# A nanobody against a DUF1330 domain-containing protein from Dietzia

Target sequence: MTVRLCVLLWPYPGREGALLRYENRVLPLIAEHGGTVCSRDQVLRESDADPSEVQRIDFPDARALDAFMSDPRRIRLEHEREASIARTDVLRLA

Starting nanobody: QLQLVESGGGLVQAGGSMRLSCAASGTLTIYSMGWHRQAPGKQRELVARIMDGDIYYDDSVKGRFTISRDNTKNTVYLQMNSLKVEDTAVYYCAALVPLDSDGLSLQNYWGQGTQVTVSS

Here is the predicted structure of the unmutated complex.
Amino acid sequence: MTVRLCVLLWPYPGREGALLRYENRVLPLIAEHGGTVCSRDQVLRESDADPSEVQRIDFPDARALDAFMSDPRRIRLEHEREASIARTDVLRLA
Amino acid sequence: QLQLVESGGGLVQAGGSMRLSCAASGTLTIYSMGWHRQAPGKQRELVARIMDGDIYYDDSVKGRFTISRDNTKNTVYLQMNSLKVEDTAVYYCAALVPLDSDGLSLQNYWGQGTQVTVSS
């Protein structure tokens, strides 16, 4: 069954550029697992309560998602993630 | 809920050492713990983190700082040696917590911070 995700990302204050750089490096790996980055949108934030970026991502199945999450290339980037992203919410879409 | 309590900060001479501790309490699963710092007029930056056996250090502290974790007490430590004036900052403990069973949704929880002041 197709996995359809809505990803909401909050950077640390002043780390909005670092979030963008990290996402630029990690998102290309999604295609290598059969996934699709359907959209990637910057948010016109009114406060730190708002995310800075919203992404729509599809995977062909849960195994493809799990393979992406376990990709050593993604794992090697985790310290960049931890330095830039304070919160991630992921919604599963019908 | 998760509560993080830092201790160990204060005033120290350049070249000196200091050890920070952060105890986590609550019912939440913690993927990683670490330390961030914020110097006056600068952005908060990741200093060190530990996740299972994986340890990361910022280049500015490699060889001088050591992070360790006591899983039986759910406590993380930062041993800071060879301290420099530029290490002066508020140090914040952080814990990365999964918000769902898949571990896809994540949030950091923060301590209140502890001041480290390095005098020349």
């Amino acid at each position: 069954m197709t996995v359809r995700l809505c990803v909401l990302l909050w950077p640390y204050p002043g780390r909005e550029g670092a979030l963008l750089r990290y996402e630029n490096r990690v998102l290309p790996l999604i295609a290598e697992h059969g996934g699709t980055v359907c959209s990637r949108d910057q948010v016109l934030r009114e406060s730190d309560a708002d995310p800075s970026e919203v992404q729509r991502i599809d995977f062909p199945d849960a195994r493809a998602l799990d393979a992406f999450m376990s990709d050593p290339r993604r794992i090697r980037l985790e310290h960049e993630r931890e330095a830039s992203i304070a919160r991630t919410d992921v919604l599963r879409l019908a | 809920q998760l509560q993080l309590v830092e201790s160990g900060g204060g005033l120290v001479q350049a070249g000196g050492s200091m050890r920070l501790s952060c105890a986590a309490s609550g019912t939440l699963t913690i993927y990683s713990m670490g330390w961030h710092r914020q110097a006056p007029g600068k952005q908060r930056e990741l200093v060190a983190r530990i996740m299972d056996g994986d340890i990361y250090y910022d280049d500015s502290v490699k060889g001088r700082f050591t992070i360790s974790r006591d899983n039986t007490k759910n406590t993380v430590y930062l041993q800071m040696n060879s301290l420099k004036v530029e290490d002066t900052a508020v140090y914040y403990c952080a814990a990365l917590v999964p918000l769902d069973s898949d571990g896809l949704s994540l949030q950091n929880y923060w301590g209140q911070g502890t001041q480290v002041t390095v005098s020349s």

The site combines a target strand, Ala86 to Arg92, with a helical surface bearing His79 and Glu82 and a loop bearing Tyr12. The nanobody's CDR3 loop pairs with the strand through backbone hydrogen bonds, while CDR1 and CDR2 meet the helical surface.

All structures and outcomes here are computed predictions rather than measurements. Numbering is sequential along each chain, not by an antibody scheme. Mutated residues always belong to the binder, and the partners they touch belong to the target.

1. The first design changes aspartate 102 to asparagine. This CDR3 aspartate forms a salt bridge with target Arg92. The design scores below the starting nanobody. No reliable binding arrangement emerges, and since asparagine keeps the shape but drops the charge, the ion pair probably matters.

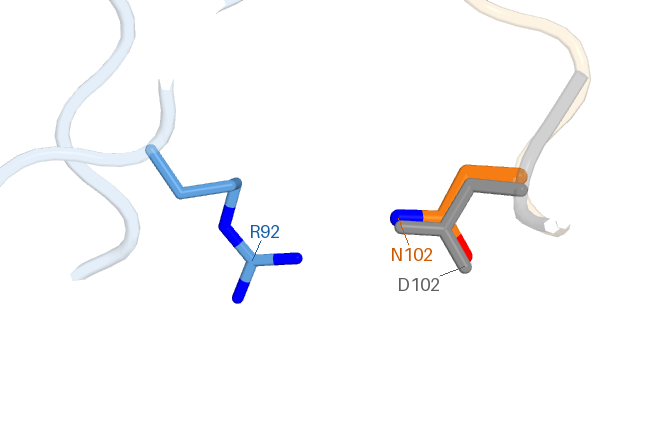
Aspartate 102 to asparagine beside target Arg92, with the old side chain gray, the new one orange and the target blue. Here and below, any dashes link polar atoms that lie close in one sampled model; a bond that most other predictions lack is treated as absent in the text.

2. Leucine 106 to tryptophan enlarges a CDR3 residue whose backbone pairs with that of target Thr88. The result is expected to be a weaker binder than the start. Its placement is uncertain, so contacts offer no explanation.

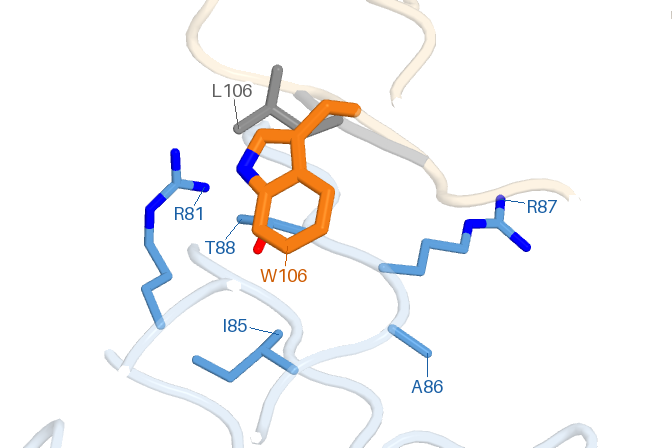
Leucine 106 to tryptophan, with target Arg81, Ile85 and Thr88.

3. Three CDR3 mutations come together: leucine 99 to lysine, leucine 106 to tryptophan and glutamine 107 to glutamate. The old residues respectively graze Asp89, pair with Thr88 and rest against Arg87. This design scores below the start. The complex is poorly defined, and the three effects cannot be separated.

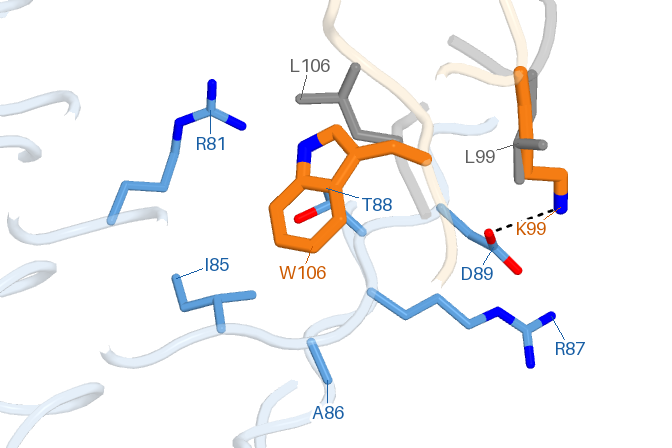
Leucine 106 to tryptophan and leucine 99 to lysine, near target Thr88 and Asp89.

4. Leucine 104 to glutamine accompanies asparagine 108 to isoleucine, both in CDR3. Leu104 lies against Met69 and Val90, while Asn108 hydrogen-bonds to Tyr12 and pairs with the Ala86 backbone. A weaker binder than the start is expected. No dependable complex is predicted; putting a polar amide on a hydrophobic patch may contribute.

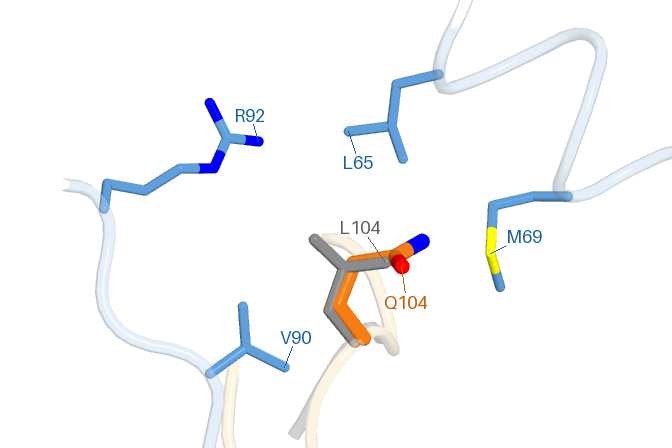
Leucine 104 to glutamine, overlaid on the earlier pose, with target Leu65, Met69 and Val90.

5. Leucine 104 to tyrosine alters only the residue touching Met69 and Val90. The design scores below the start. Its binding geometry is unresolved, but both substitutions here suggest that the patch prefers an aliphatic side chain without a polar tip.

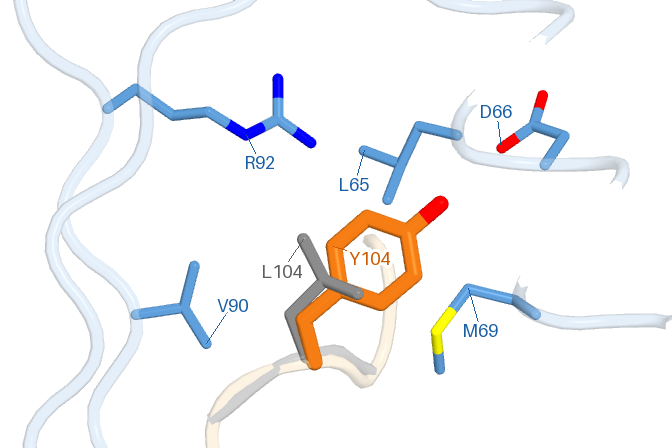
Leucine 104 to tyrosine among target Leu65, Met69 and Val90.

6. This design combines arginine 49 to tyrosine in CDR2 with leucine 96 to lysine and serine 105 to leucine in CDR3. Arg49 and Leu96 touch Glu82; Ser105 touches Asp89 and hydrogen-bonds to the Val90 backbone. It is expected to bind more weakly than the start. No clear arrangement results, and losing the serine hydroxyl is one possible cost.

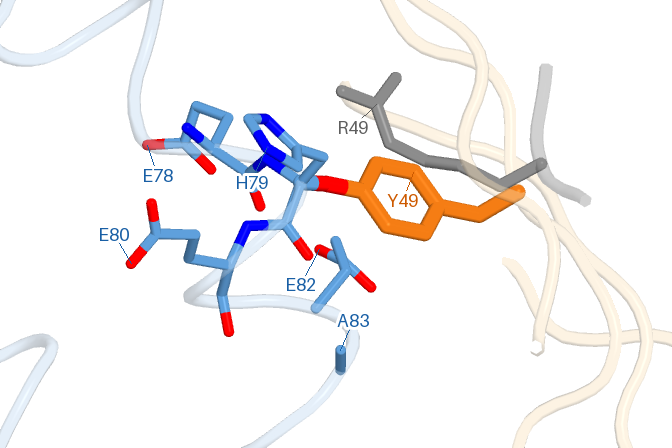
Arginine 49 to tyrosine, facing target Glu78, His79 and Glu82.

7. Leucine 106 to tryptophan, glutamine 107 to glutamate and asparagine 108 to methionine rewrite the stretch that meets Thr88, Arg87, Ala86 and Tyr12. The combination scores below the start, which remains the best design so far. There are no trustworthy contacts to explain why.

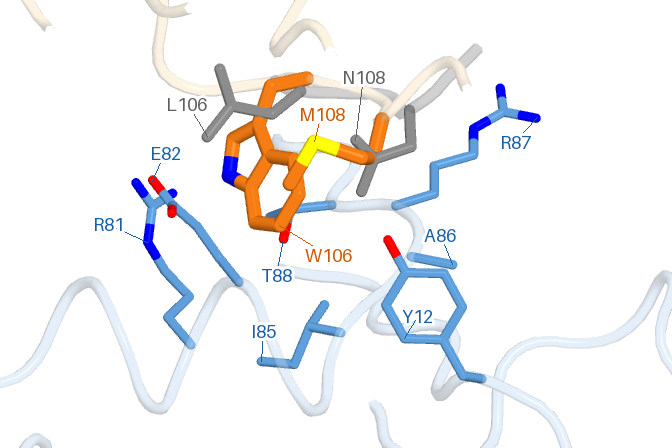
Leucine 106 to tryptophan and asparagine 108 to methionine, with target Tyr12, Arg81 and Thr88.

8. Leucine 96 to proline joins leucine 106 to tryptophan and asparagine 108 to methionine. Leu96 touches Glu82, Leu106 pairs with Thr88, and Asn108 bonds to Tyr12 and Ala86. This design scores far above the start, and all three mutations are carried forward. Both backbone pairings survive. Trp106 now nestles against Arg81, Ile85, Ala86 and Thr88, adding a hydrogen bond to Thr88; Met108 spans Tyr12, Glu82 and Ala86; Pro96 still meets Glu82. Elsewhere, binder Arg44, Arg49 and Met51 gain contacts with target Arg15, His79 and Ile75, respectively. Broader packing probably helps, but it depends on context: design 7 also has Trp106 and Met108, differing only at positions 96 and 107.

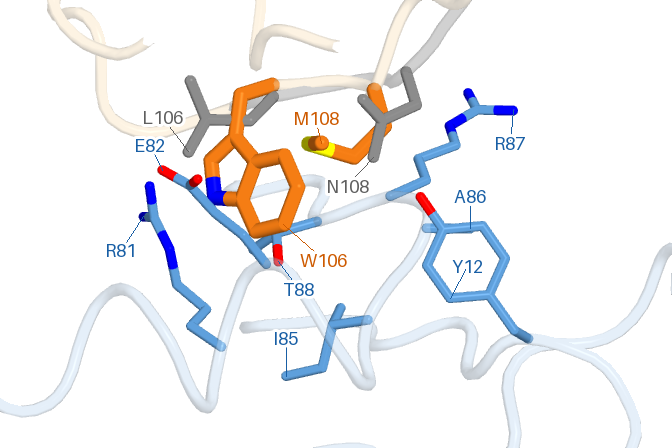
Leucine 106 to tryptophan and asparagine 108 to methionine, with target Tyr12, Glu82, Ile85 and Thr88.

9. Glycine 53 to aspartate changes a CDR2 residue with no lasting target contact. The design scores about level with the best design so far and is not kept. Aspartate finds no partner either, which probably explains the indifference.

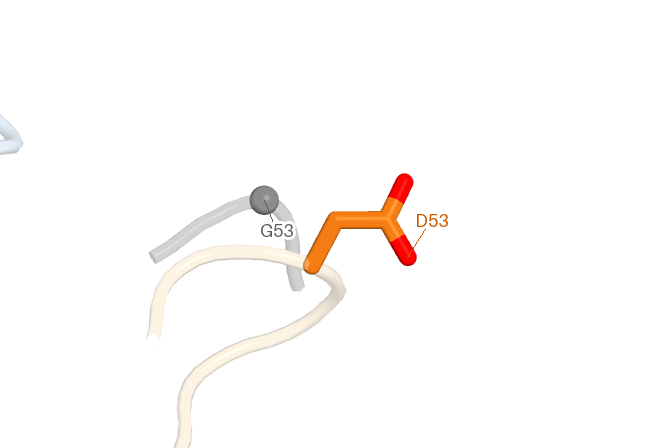
Glycine 53 to aspartate, with no target residue near enough to draw.

10. Methionine 51 to tyrosine in CDR2 comes with tryptophan 106 to asparagine and glutamine 107 to tryptophan. Met51 touches Ile75 and Glu78, Trp106 bridges helix and strand, and Gln107 meets Arg87. A far weaker binder than design 8 is expected. The nanobody cannot be placed reliably, perhaps partly because asparagine lacks the indole's broad surface.

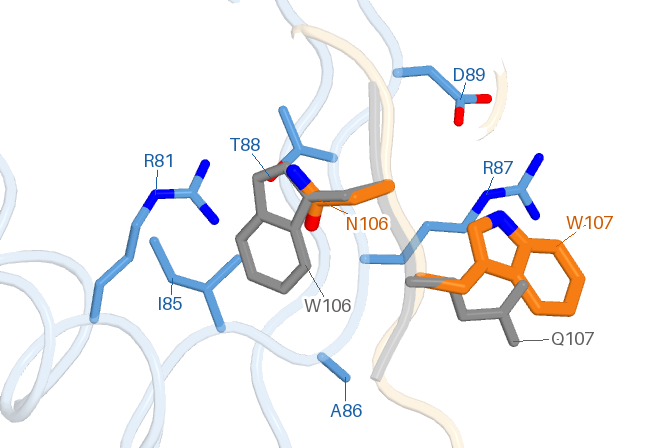
Tryptophan 106 to asparagine and glutamine 107 to tryptophan, near target Arg81, Arg87 and Thr88.

11. Tryptophan 106 to tyrosine exchanges the ring lying against Arg81, Ile85, Ala86 and Thr88. It scores below design 8. Tyrosine keeps the backbone pairing and hydrogen-bonds to Arg81, Thr88 and the Ile85 backbone, but loses the packing against Ile85 and Ala86. The added polar bonds apparently do not repay that loss.

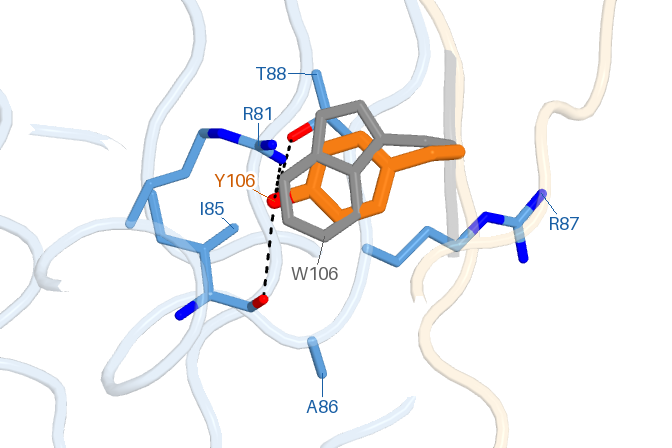
Tryptophan 106 to tyrosine beside target Arg81, Ile85 and Thr88.

12. Aspartate 100 to leucine is paired with serine 105 to isoleucine in CDR3. Asp100 only brushes Val90, whereas Ser105 bonds to its backbone and touches Asp89. The pair scores far below the best design so far. No settled complex appears; a bulky residue without a hydroxyl may suit position 105 poorly, though either mutation could be responsible.

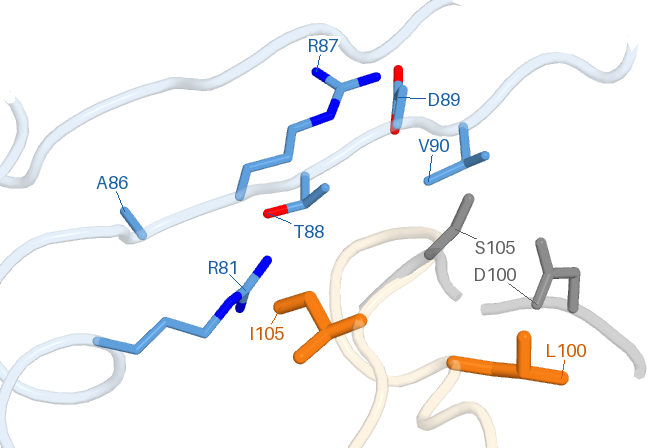
Serine 105 to isoleucine and aspartate 100 to leucine, near target Asp89 and Val90.

13. Proline 96 to phenylalanine, tryptophan 106 to tyrosine and glutamine 107 to glutamate alter the contacts with Glu82, the surface around Ile85, and Arg87. The design is expected to be a much weaker binder than design 8. Its geometry is uncertain. Because Tyr106 alone costs less, one or both of the other mutations probably add to the harm.

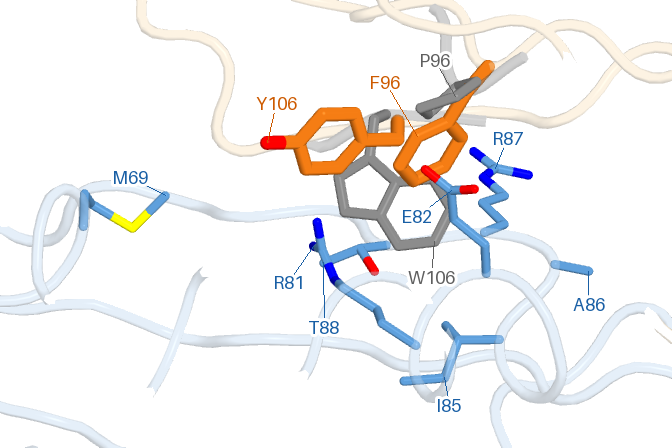
Tryptophan 106 to tyrosine and proline 96 to phenylalanine, with target Arg81, Glu82 and Ile85.

14. Serine 105 to threonine adds one methyl group to the residue meeting Asp89 and the Val90 backbone. The result scores far below design 8. Threonine keeps both contacts, yet binder Trp106, Gln107 and Met108 lose their packing against Ala86, Arg87 and Tyr12, respectively. Branching close to the backbone may disturb the neighboring stretch of CDR3.

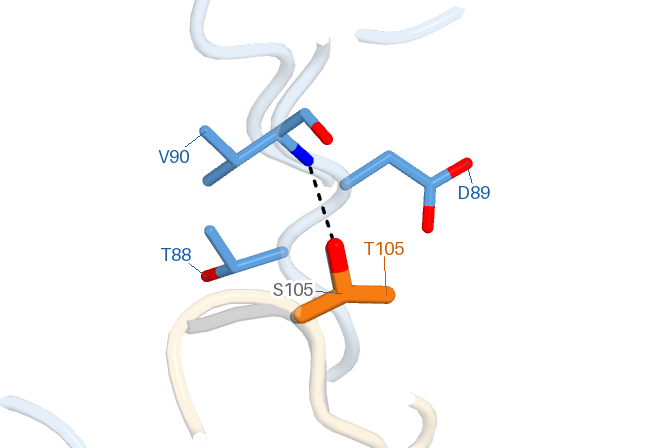
Serine 105 to threonine along target Thr88, Asp89 and Val90.

15. This design changes proline 96 to tyrosine, aspartate 102 to leucine and methionine 108 to leucine. Pro96 touches Glu82, Asp102 pairs with Arg92, and Met108 covers Tyr12, Glu82 and Ala86. Far weaker binding than for design 8 is expected. No credible arrangement is found. Removing the salt bridge is a plausible contributor, as design 1 suggests.

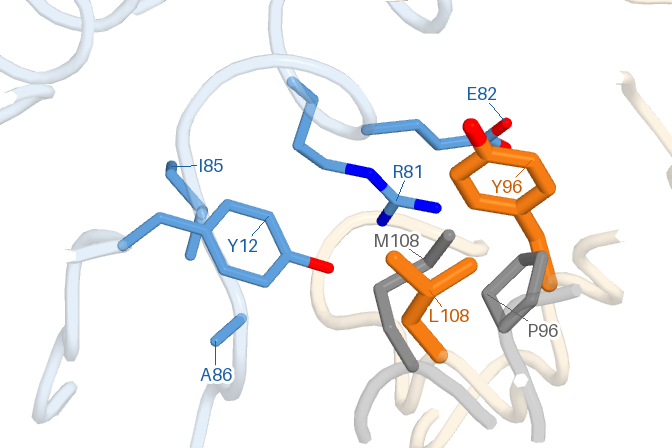
Methionine 108 to leucine and proline 96 to tyrosine, overlaid on the earlier pose, with target Tyr12 and Glu82.

16. Methionine 51 to glycine accompanies glutamine 107 to glutamate. Met51 rests against Ile75 and Glu78, and Gln107 against Arg87. The design scores above design 8 and becomes the best design so far, with both mutations kept. Gly51 makes no persistent contact, Glu107 still lies against Arg87, and binder Trp106 loses its extra hydrogen bond to Thr88. Opposite charges may favor Glu107, although no salt bridge appears and neither mutation is tested alone.

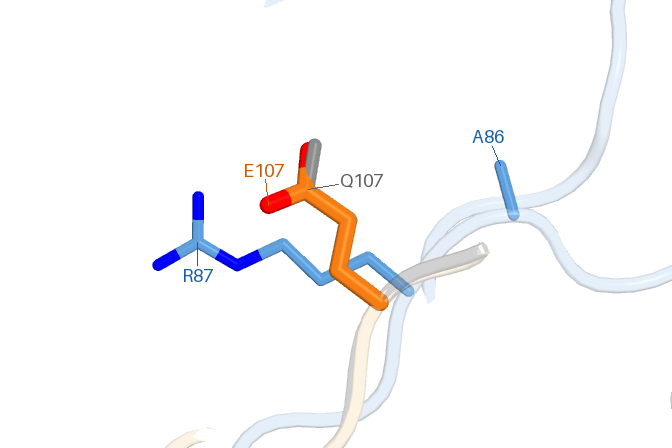
Glutamine 107 to glutamate beside target Ala86 and Arg87.

17. Arginine 49 to histidine comes with tryptophan 106 to leucine. Arg49 now forms salt bridges with Glu78 and Glu82 and touches His79, while Trp106 covers Arg81, Ile85 and Thr88. This design is expected to be a weaker binder than design 16. The nanobody sits differently, with His49 against Ile75 and Leu106 against Val7, Met69 and Val90. Losing these salt bridges and the Thr88 pairing probably contributes.

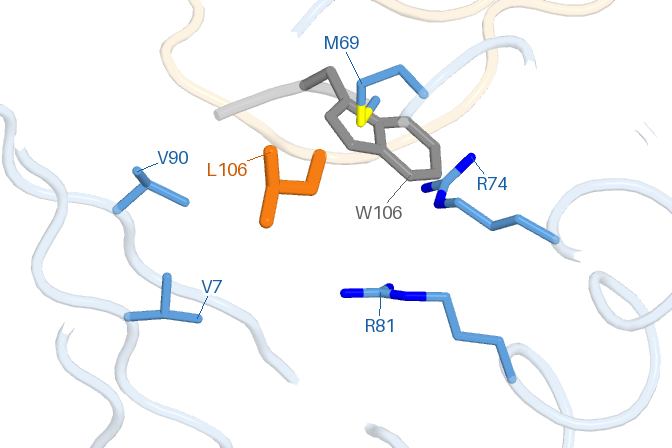
Tryptophan 106 to leucine, with the old binder overlaid on the new pose, near target Val7, Met69 and Val90.

18. Tryptophan 106 to leucine, made alone, removes the ring from Arg81, Ile85 and Thr88. It scores far below design 16. The nanobody again shifts, and Leu106 meets Val7, Met69 and Val90, with a backbone hydrogen bond to Arg74. In this background the indole seems to anchor the binding orientation. The milder loss in design 17 suggests that His49 partly compensates for its absence.

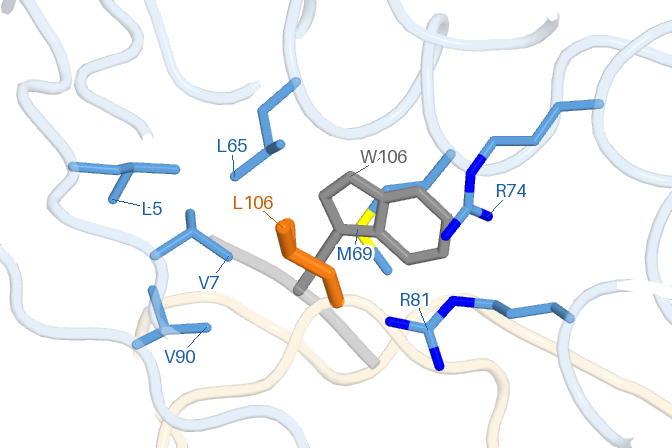
Tryptophan 106 to leucine, with the old binder overlaid on the new pose, near target Val7, Met69 and Arg74.

19. Proline 96 to asparagine replaces a ring resting against Glu82. The design is expected to be a stronger binder than design 16, and the mutation is kept. Asn96 retains that packing and adds a hydrogen bond to Glu82, while binder Tyr31 gains packing and a hydrogen bond with Glu78. Binder framework residues Gln43 and Trp110 lose hydrogen bonds to the Pro13 backbone and Tyr12, and binder Leu46 leaves Ala83. A compact hydrogen-bond donor probably suits the carboxylate better than a nonpolar ring does.

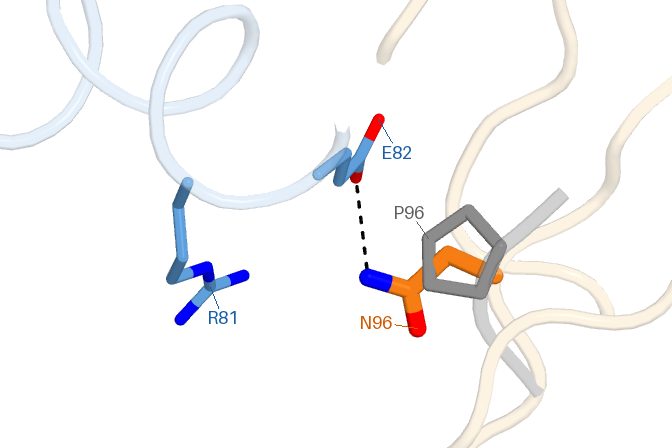
Proline 96 to asparagine beside target Arg81 and Glu82.

Design 19 is the best overall. Carrying Gly51, Asn96, Trp106, Glu107 and Met108, it scores far above the start, and its interface is predicted with confidence.

Final sequence: QLQLVESGGGLVQAGGSMRLSCAASGTLTIYSMGWHRQAPGKQRELVARIGDGDIYYDDSVKGRFTISRDNTKNTVYLQMNSLKVEDTAVYYCAANVPLDSDGLSWEMYWGQGTQVTVSS

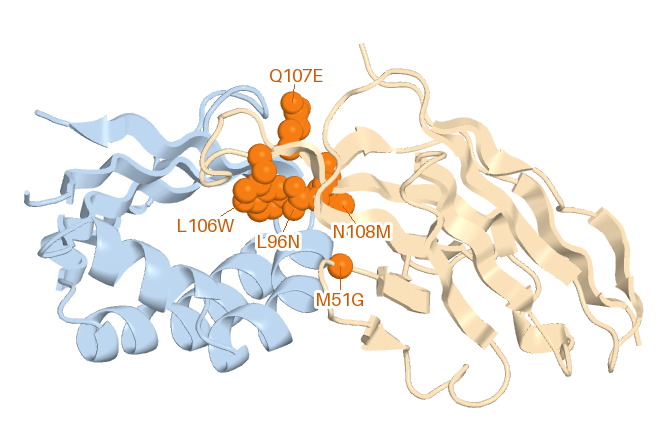
The final complex, with the target pale blue, the binder pale orange and side chains that differ from the start as orange spheres.

The predictions favor a CDR3 that pairs with the target backbone at Ala86 and Thr88 and packs around that pairing. Along this loop they favor aspartate at 102 for Arg92, leucine at 104 for Leu65, Met69 and Val90, and a small serine at 105. Tryptophan at 106, methionine at 108 and glutamate at 107 complete the stretch, though each arrives only in combination with other mutations. On the target's acidic helix, Glu78 and Glu82 are best met by hydrogen-bond donors and positive charge, supplied by binder Tyr31, Ser32, Asn96 and Arg49.

The predictions disfavor neutralizing binder position 102, adding a polar tip at 104, enlarging 105, or shrinking Trp106 once it is established. Lysine and aromatic residues at 96 also merit caution, although that evidence comes only from combined mutations.